Designing a minibinder against a nucleotidyl transferase from the PVC group

Target sequence: MQTVILAGGLGTRLRSVAPDIPKALVSVAGRPFIEHQFALLRRHGLTRVLLCIGHLGEMIVEQVGDGAAYGMQVDYSREDPHQLLGTGGALLHALPLLEESFMVMYGDSYLPTDYRAVVAAFQQAGGKAMMTVYRNEGKWDPSNVRIAGNRVVFYSKKAKPGEADYIDYGMTLYRRAVLESWKDAPRPLDLALVQSALVAEGSMAAFEVHERFYEVGKPEGLAELNALLEVRP

Starting binder: DDDDDDEDEEEQYMQNLKRQMVFAIVLVAKGRNEEAQERIIQYLLESYKDRFGLSDEFAEEVKKRVKKKLKKLKKKQ

Predicted starting complex, target first:
Amino acid sequence: MQTVILAGGLGTRLRSVAPDIPKALVSVAGRPFIEHQFALLRRHGLTRVLLCIGHLGEMIVEQVGDGAAYGMQVDYSREDPHQLLGTGGALLHALPLLEESFMVMYGDSYLPTDYRAVVAAFQQAGGKAMMTVYRNEGKWDPSNVRIAGNRVVFYSKKAKPGEADYIDYGMTLYRRAVLESWKDAPRPLDLALVQSALVAEGSMAAFEVHERFYEVGKPEGLAELNALLEVRP
Amino acid sequence: DDDDDDEDEEEQYMQNLKRQMVFAIVLVAKGRNEEAQERIIQYLLESYKDRFGLSDEFAEEVKKRVKKKLKKLKKKQ
């Protein structure tokens, strides 16, 4: 399974802590954050990575190279940093490098789930796309996903009370054919439009994960990750 | 920096967002019966309005453009 990491966005919320450094390279427990993402992927046998880069992308290339130092095989899809295409646009730009099926995650997310189980569930389902979801029991984080059986049936930021019980975990799997349908879409394109369209047509499967997600995109998330990862390299 | 340049970029962003929404809704709704089209239009307009913090007036303009495009596609069949 190819892993696509969307790492082309601006890191504006982290500028107060680490200006002029892409989120993928922010130090976490003494190492660049992307090394922790690679460790998760490698632990689960996922060694082929496509990095979609834009703003400050040359710094990521300099740090990561071909990925061999991390036991990874890393390729790049490079956007013009002066004409960013949005998250959906970045995938469409990368289309010649995408495999038949691929997993998408963001360059600021630490997702310590069982990646082998996720990939196996997607392959067994045989559908167009699958969203990983996290049950938001007893927490006041905004739930934004509702499922029925094995499908996502509601996906919105402003869910009313009782409309959603799950959170979008931040990892979605696709068949390449999904993006082929969008090849003529306007750019920039937000990936959320694609995801909501898949939900509306009944083509977004759901897979429940039980591990907490973390983000380096906020100072609080960075502090939590430092505490989590200082104990284990 | 001048205010005219900022307004032009914001207007370009918003016009492009309308185009994205129209494209997305037409892609899902085309070829379906009127009842299914209305359900899809209503769901996606609310989802995108929520995602991007859009006014009802903005969403109504998108809806009009979507219905116009779907009518054109039906005539070609």

All structures and effects on binding described here came from prediction, not from laboratory measurement.

1. A24V/Y43G/Y48F sharply decreased predicted affinity relative to the starting design, the first template. On binder helix 2, glycine gave up Y43's contacts with target V199 and A200 and its hydrogen bond to the Y155 backbone. F48, lacking a hydroxyl, lost the bond to the target L193 backbone. These losses probably outweighed the contact that V24, on helix 1, added with target A197.

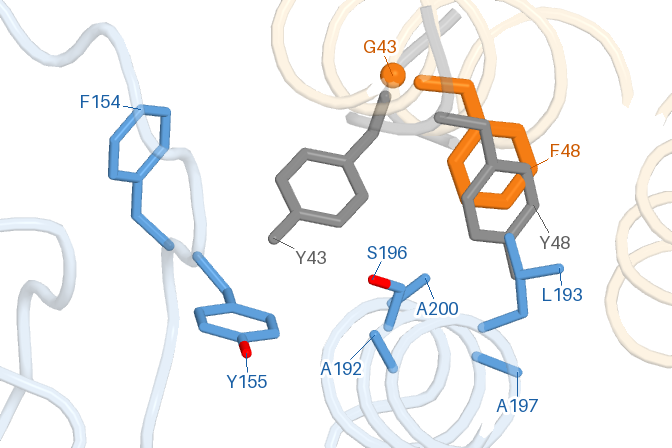
Y48F and Y43G near target Y155, L193, S196 and A200, with old side chains gray, new ones orange and target residues blue. Here and below, any dashes link polar atoms that lie close in one sampled model; some don't hold up in repeat predictions, and the text doesn't count them.

2. With R19M/Q20E/M21V, all on helix 1, predicted affinity fell steeply. The binder adopted a different pose in which none of the three held the target. Q20 had hydrogen-bonded to the backbone of target P188 and D190, and glutamate cannot replace its amide as a donor, which may have contributed.

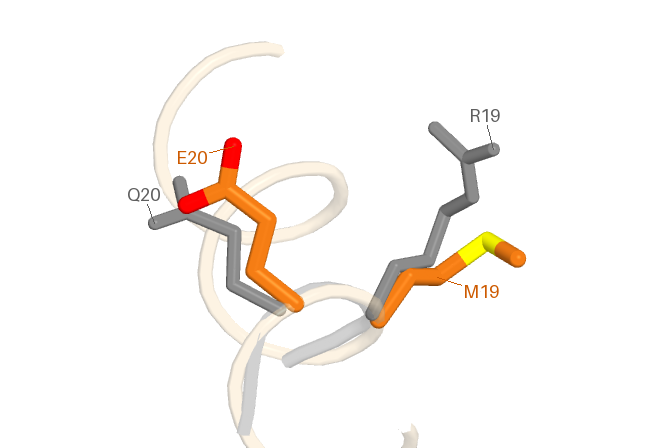
Q20E and R19M, with the old binder laid onto the new pose and no target residue close enough to draw.

3. L44E/Y48W/R51Q, on helix 2, caused a large decrease in predicted affinity. E44 and W48 both hydrogen-bonded to target S196, but L44's contact with target A197 and Y48's bond to the L193 backbone disappeared. Putting a carboxylate against small nonpolar residues was plausibly costly, even though Q51 removed a positive charge near target K157.

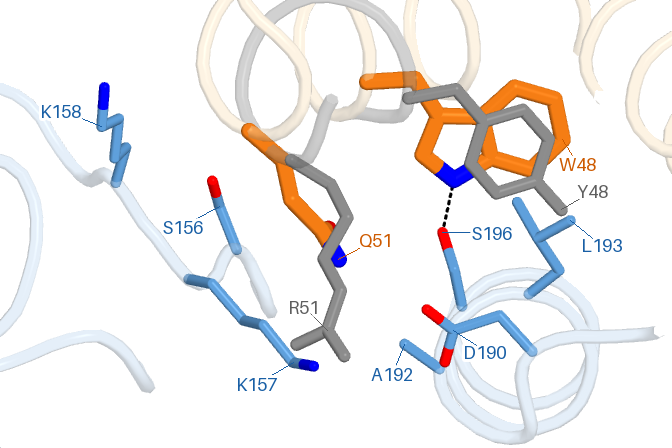
R51Q and Y48W near target K157, D190, L193 and S196.

4. L27A/R32E/L44V also lowered predicted affinity greatly. The model could not place this variant reliably, so its contacts are unknown. Shortening both leucines may have removed needed nonpolar surface, since L27 on helix 1 had rested against target S181 and W182, and L44 against S196, A197 and A200. R32, in a binder loop, had only grazed target E201.

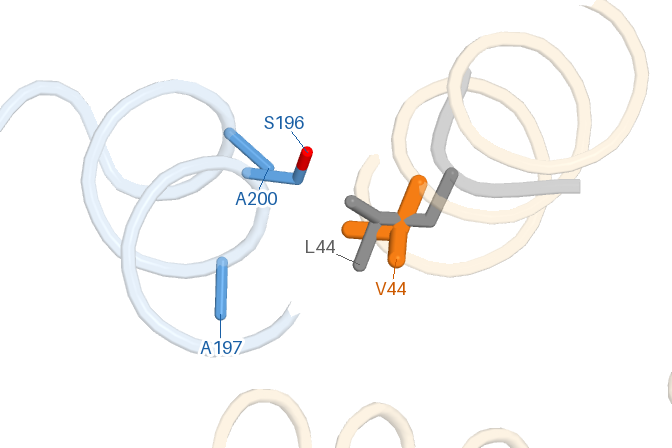
L44V beside target S196, A197 and A200.

5. N16H/S47V increased predicted affinity and became the template. On helix 1, H16 kept asparagine's hydrogen bond to the target P188 backbone and laid its ring along P186, R187 and P188. On helix 2, V47 gave up serine's bonds to target Y155 and S196 and made only light contact. The broader coverage by histidine is a possible explanation, but neither substitution was tested alone.

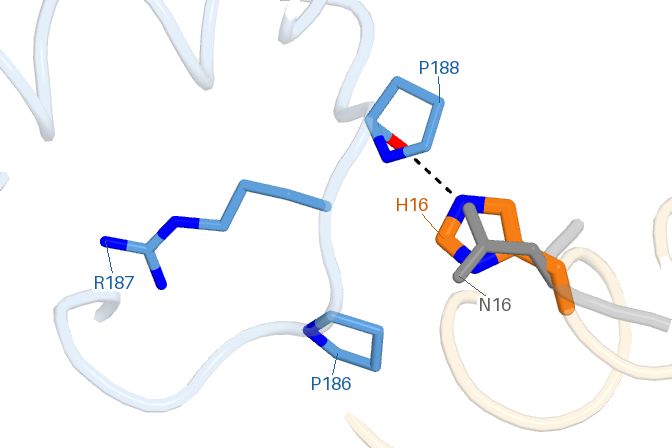
N16H beside target P186, R187 and P188.

6. Predicted affinity dropped far below the template's with Q20M/A24F/R32K. M20 could not make glutamine's hydrogen bonds to the backbone of target P186 and P188. F24 reached further across the target, to A185, L189, V194 and A197, but binder L27 lost S181 and W182, suggesting that the ring crowded out its neighbor.

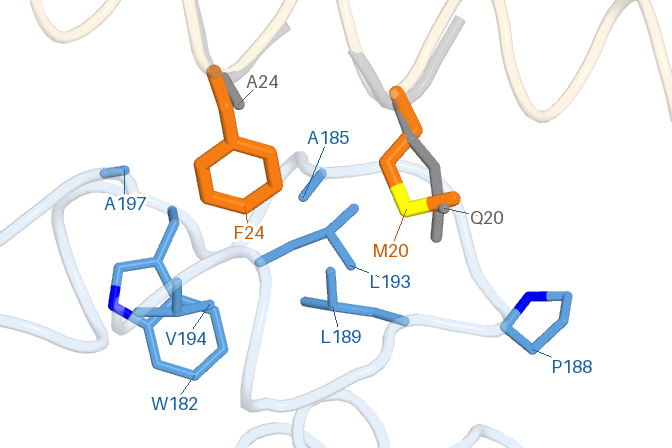
Q20M and A24F near target W182, P188, L189 and A197.

7. E46Y/D50P/F52Y, on helix 2, left predicted affinity about the same, and the template was kept. Y46 reached target F154 and hydrogen-bonded to E163, where glutamate had made no lasting contact, and Y52's hydroxyl bonded to target D190. P50 still touched target K158, but proline tends to strain a helix and may have offset those gains.

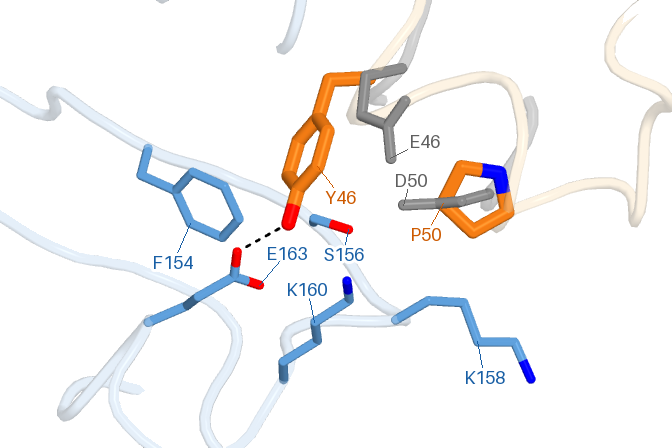
E46Y and D50P near target F154, K158 and E163.

8. M21I/D50P produced a steep decrease in predicted affinity. I21 only brushed target L193 and P50 stayed against K158, while binder Q20 lost its bond to target P186 and binder L44 lost A197. These modest changes do not readily explain so large a fall.

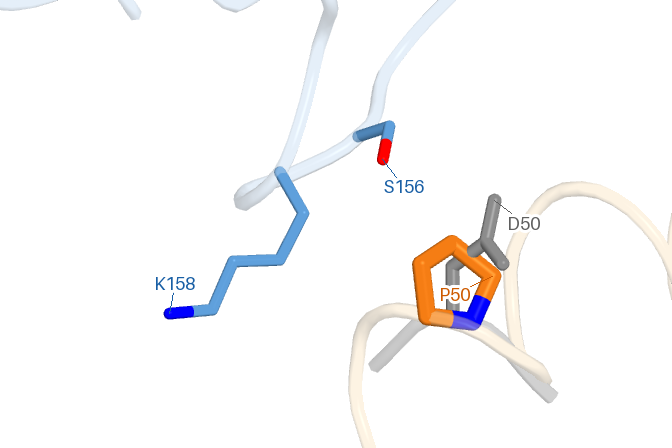
D50P beside target S156 and K158.

9. For R32N/Y48M/D50S, predicted affinity was much lower. M48 still touched target L193 but lost the bond to its backbone and the contact with S196. S50 made only slight contact and N32 none that lasted. The loss of a hydrogen-bond donor at position 48, as in variant 1, may have mattered.

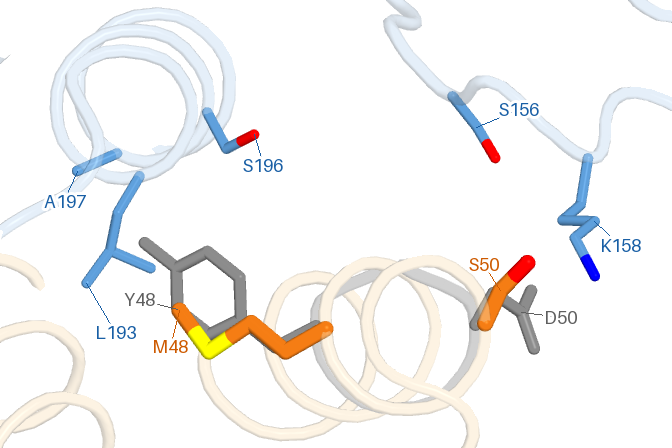
Y48M and D50S near target S156, K158, L193 and S196.

10. E46Y/R51D/F52Y raised predicted affinity and was carried forward as the template. D51 traded arginine's salt bridge with target D190 for hydrogen bonds to S156 and the backbone of K157 and K158, a lysine-rich loop that should suit an acid. Y52 bonded to D190 instead, Y46 bonded to target K160 and E163, and binder D50 gained a salt bridge with K160. Variant 7 had the same tyrosines without a gain, which points to introducing D51, keeping D50, or both.

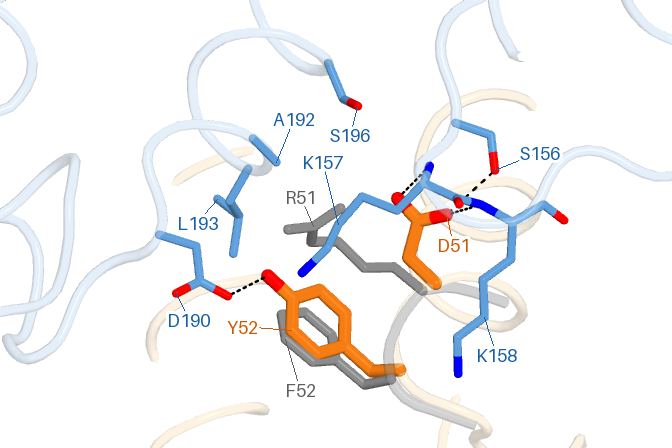
R51D and F52Y near target S156, K157, K158 and D190.

11. Y43V/D50Y/Y52L decreased predicted affinity heavily. No trustworthy binding arrangement emerged. All three substitutions removed polar groups that had engaged the target, at the Y155 backbone, K160 and D190 respectively, so the damage may have been cumulative.

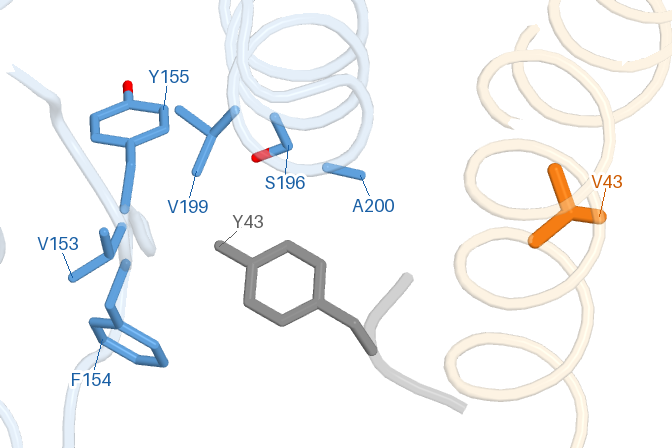
Y43V, laid onto the template's pose, near target F154, Y155, V199 and A200.

12. H16N/Y43K/K75A made little difference to predicted affinity and was not adopted. N16 hydrogen-bonded to the backbone of target R187 and P188, so the histidine ring appeared dispensable here. K43 kept contact with target A200 and bonded to the V153 backbone in place of Y155, perhaps because its long chain and amine can partly stand in for tyrosine. Position 75, on helix 3, stayed clear of the target.

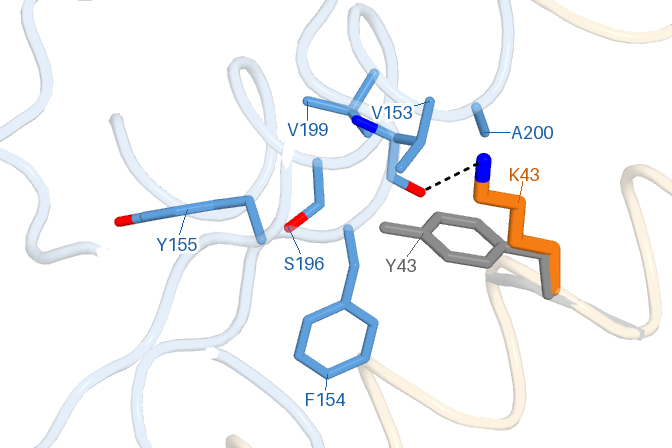
Y43K near target V153, Y155 and A200.

13. A large loss of predicted affinity followed H16F/Y43T/D51S. The variant's placement was too uncertain to read contacts from. F16 has no side-chain donor for target P188, T43 is much shorter than tyrosine, and S51 lacks the charge that suited the target's lysine loop; any of these could have contributed.

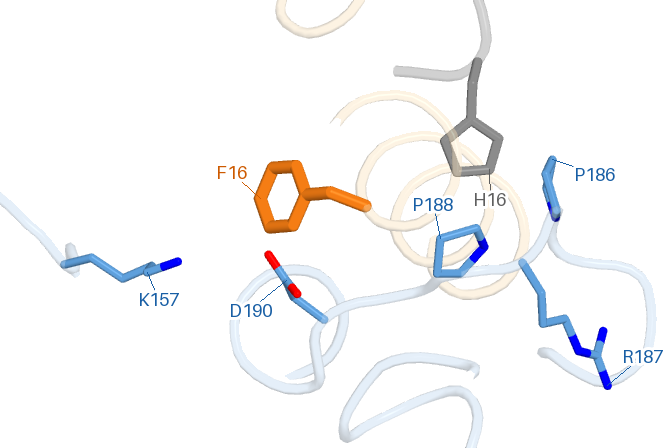
H16F, laid onto the template's pose, near target P186, R187 and P188.

14. A24L/L44E markedly decreased predicted affinity. L24 added contacts with target L193 and A197, while E44 again bonded to S196 and lost A197. Binder Y48 lost its bond to the target L193 backbone, and binder Y43 lost V199. Extra bulk at 24, charge at 44, or both seemed to unsettle the surrounding contacts.

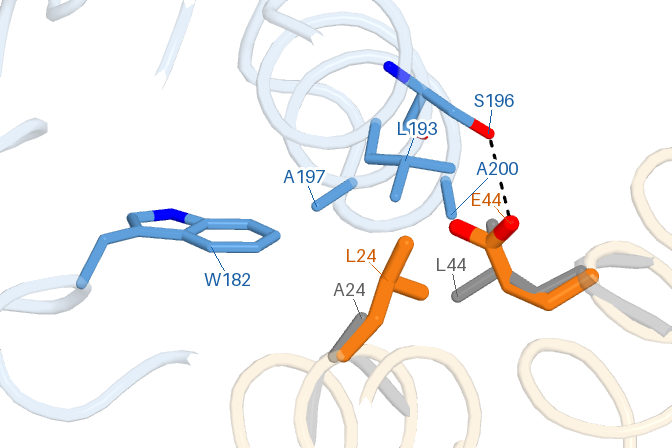
L44E and A24L near target W182, L193, S196 and A197.

15. Predicted affinity held roughly steady with V22T/Y43K, and the template stayed. Position 22, on helix 1, made no lasting target contact with either side chain. K43 only skimmed target V153, V199 and A200, so the tolerance for lysine did not seem to depend on the hydrogen bond seen in variant 12.

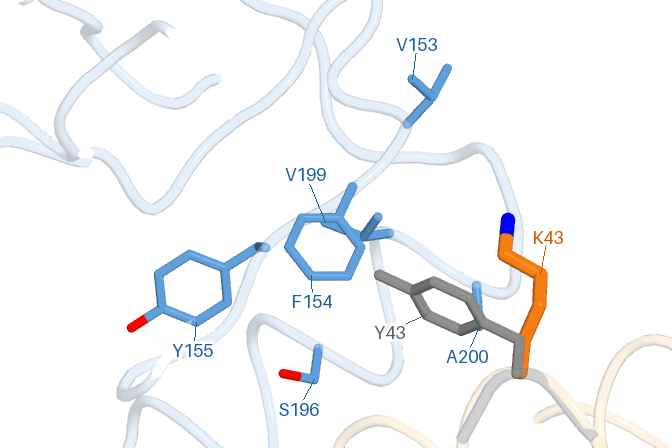
Y43K near target V153, V199 and A200.

16. H16V/Y46K had no clear effect on predicted affinity and was set aside. V16 lost the bond to target P188 and lay only loosely against that loop. K46 formed a salt bridge with target E163 but sat near the positive K160, so attraction and repulsion may have balanced.

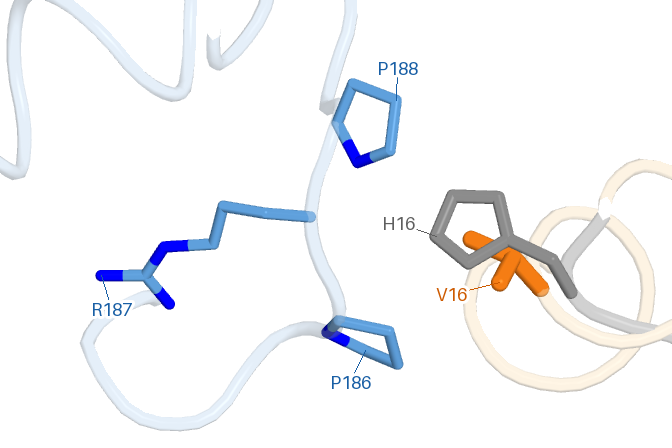
H16V beside target P186, R187 and P188.

17. With H16L/Y48K, predicted affinity was essentially unchanged, as was the template. L16 covered target P186, R187 and P188 without a hydrogen bond. K48 lay against target L193 and bonded to S196, so a flexible donor could apparently replace tyrosine. W48 had made similar contacts in the much poorer variant 3, though that also carried L44E and R51Q.

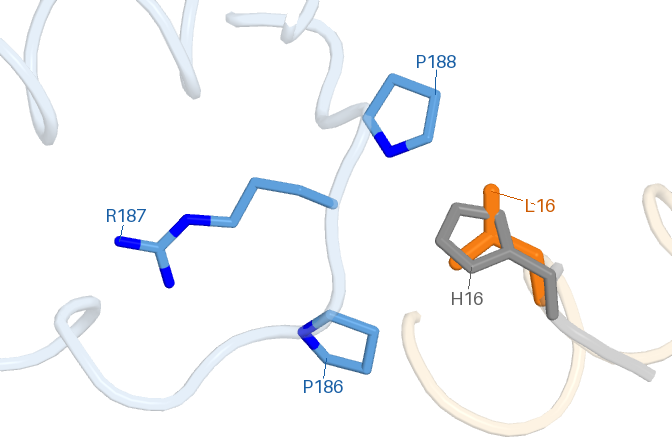
H16L beside target P186, R187 and P188.

18. Y43H/V47I/D51Y decreased predicted affinity by a wide margin. H43 retained only target A200, and I47 made glancing contact with Y155 and S196. Y51 lay against target S156, K157 and A192 but made none of aspartate's hydrogen bonds, which probably added to the cost.

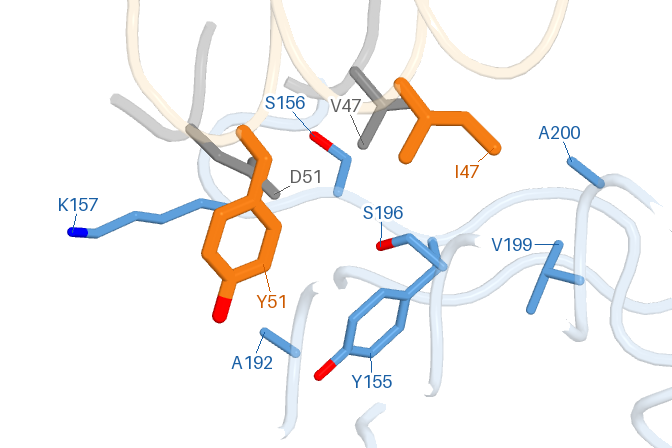
D51Y and V47I near target Y155, S156, K157 and S196.

Variant 10 was the best design overall, with a confidently modelled interface and higher predicted affinity than the start. It carried N16H/E46Y/S47V/R51D/F52Y.

Final binder: DDDDDDEDEEEQYMQHLKRQMVFAIVLVAKGRNEEAQERIIQYLLYVYKDDYGLSDEFAEEVKKRVKKKLKKLKKKQ

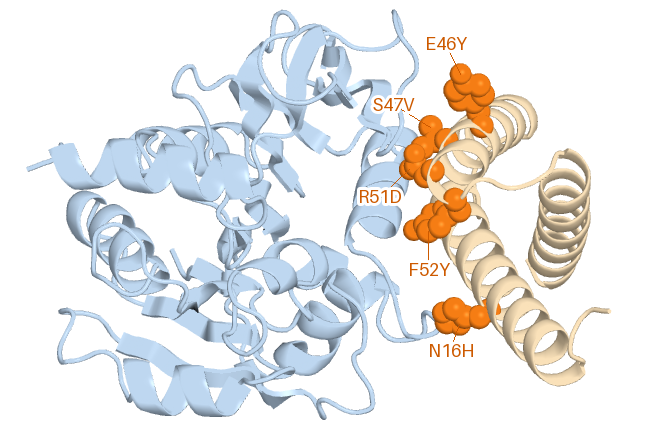
The final complex, with the target pale blue, the binder pale orange and side chains that differ from the start as orange spheres.

The predictions favored a close nonpolar fit surrounded by polar contacts, although substitutions always came in groups and single-position preferences remain inferences. On binder helix 1, they favored Q20 as a donor to the backbone of target P186 and P188, and F23, a small A24 and L27 against target W182. On helix 2, they favored L44 against target A197 and A200, tyrosine or lysine at 43 and 48, aspartates at 50 and 51 facing the target's S156–K160 loop, and Y52 by target D190. Binder position 16 accepted histidine, asparagine, valine or leucine, and 46 accepted tyrosine or lysine beside target E163.

The changes to avoid were those found only in variants with much lower predicted affinity: enlarging A24, replacing Q20, shortening L27, shortening or charging L44, putting residues shorter than tyrosine or lysine at 43, removing the donor at 48, and replacing D51.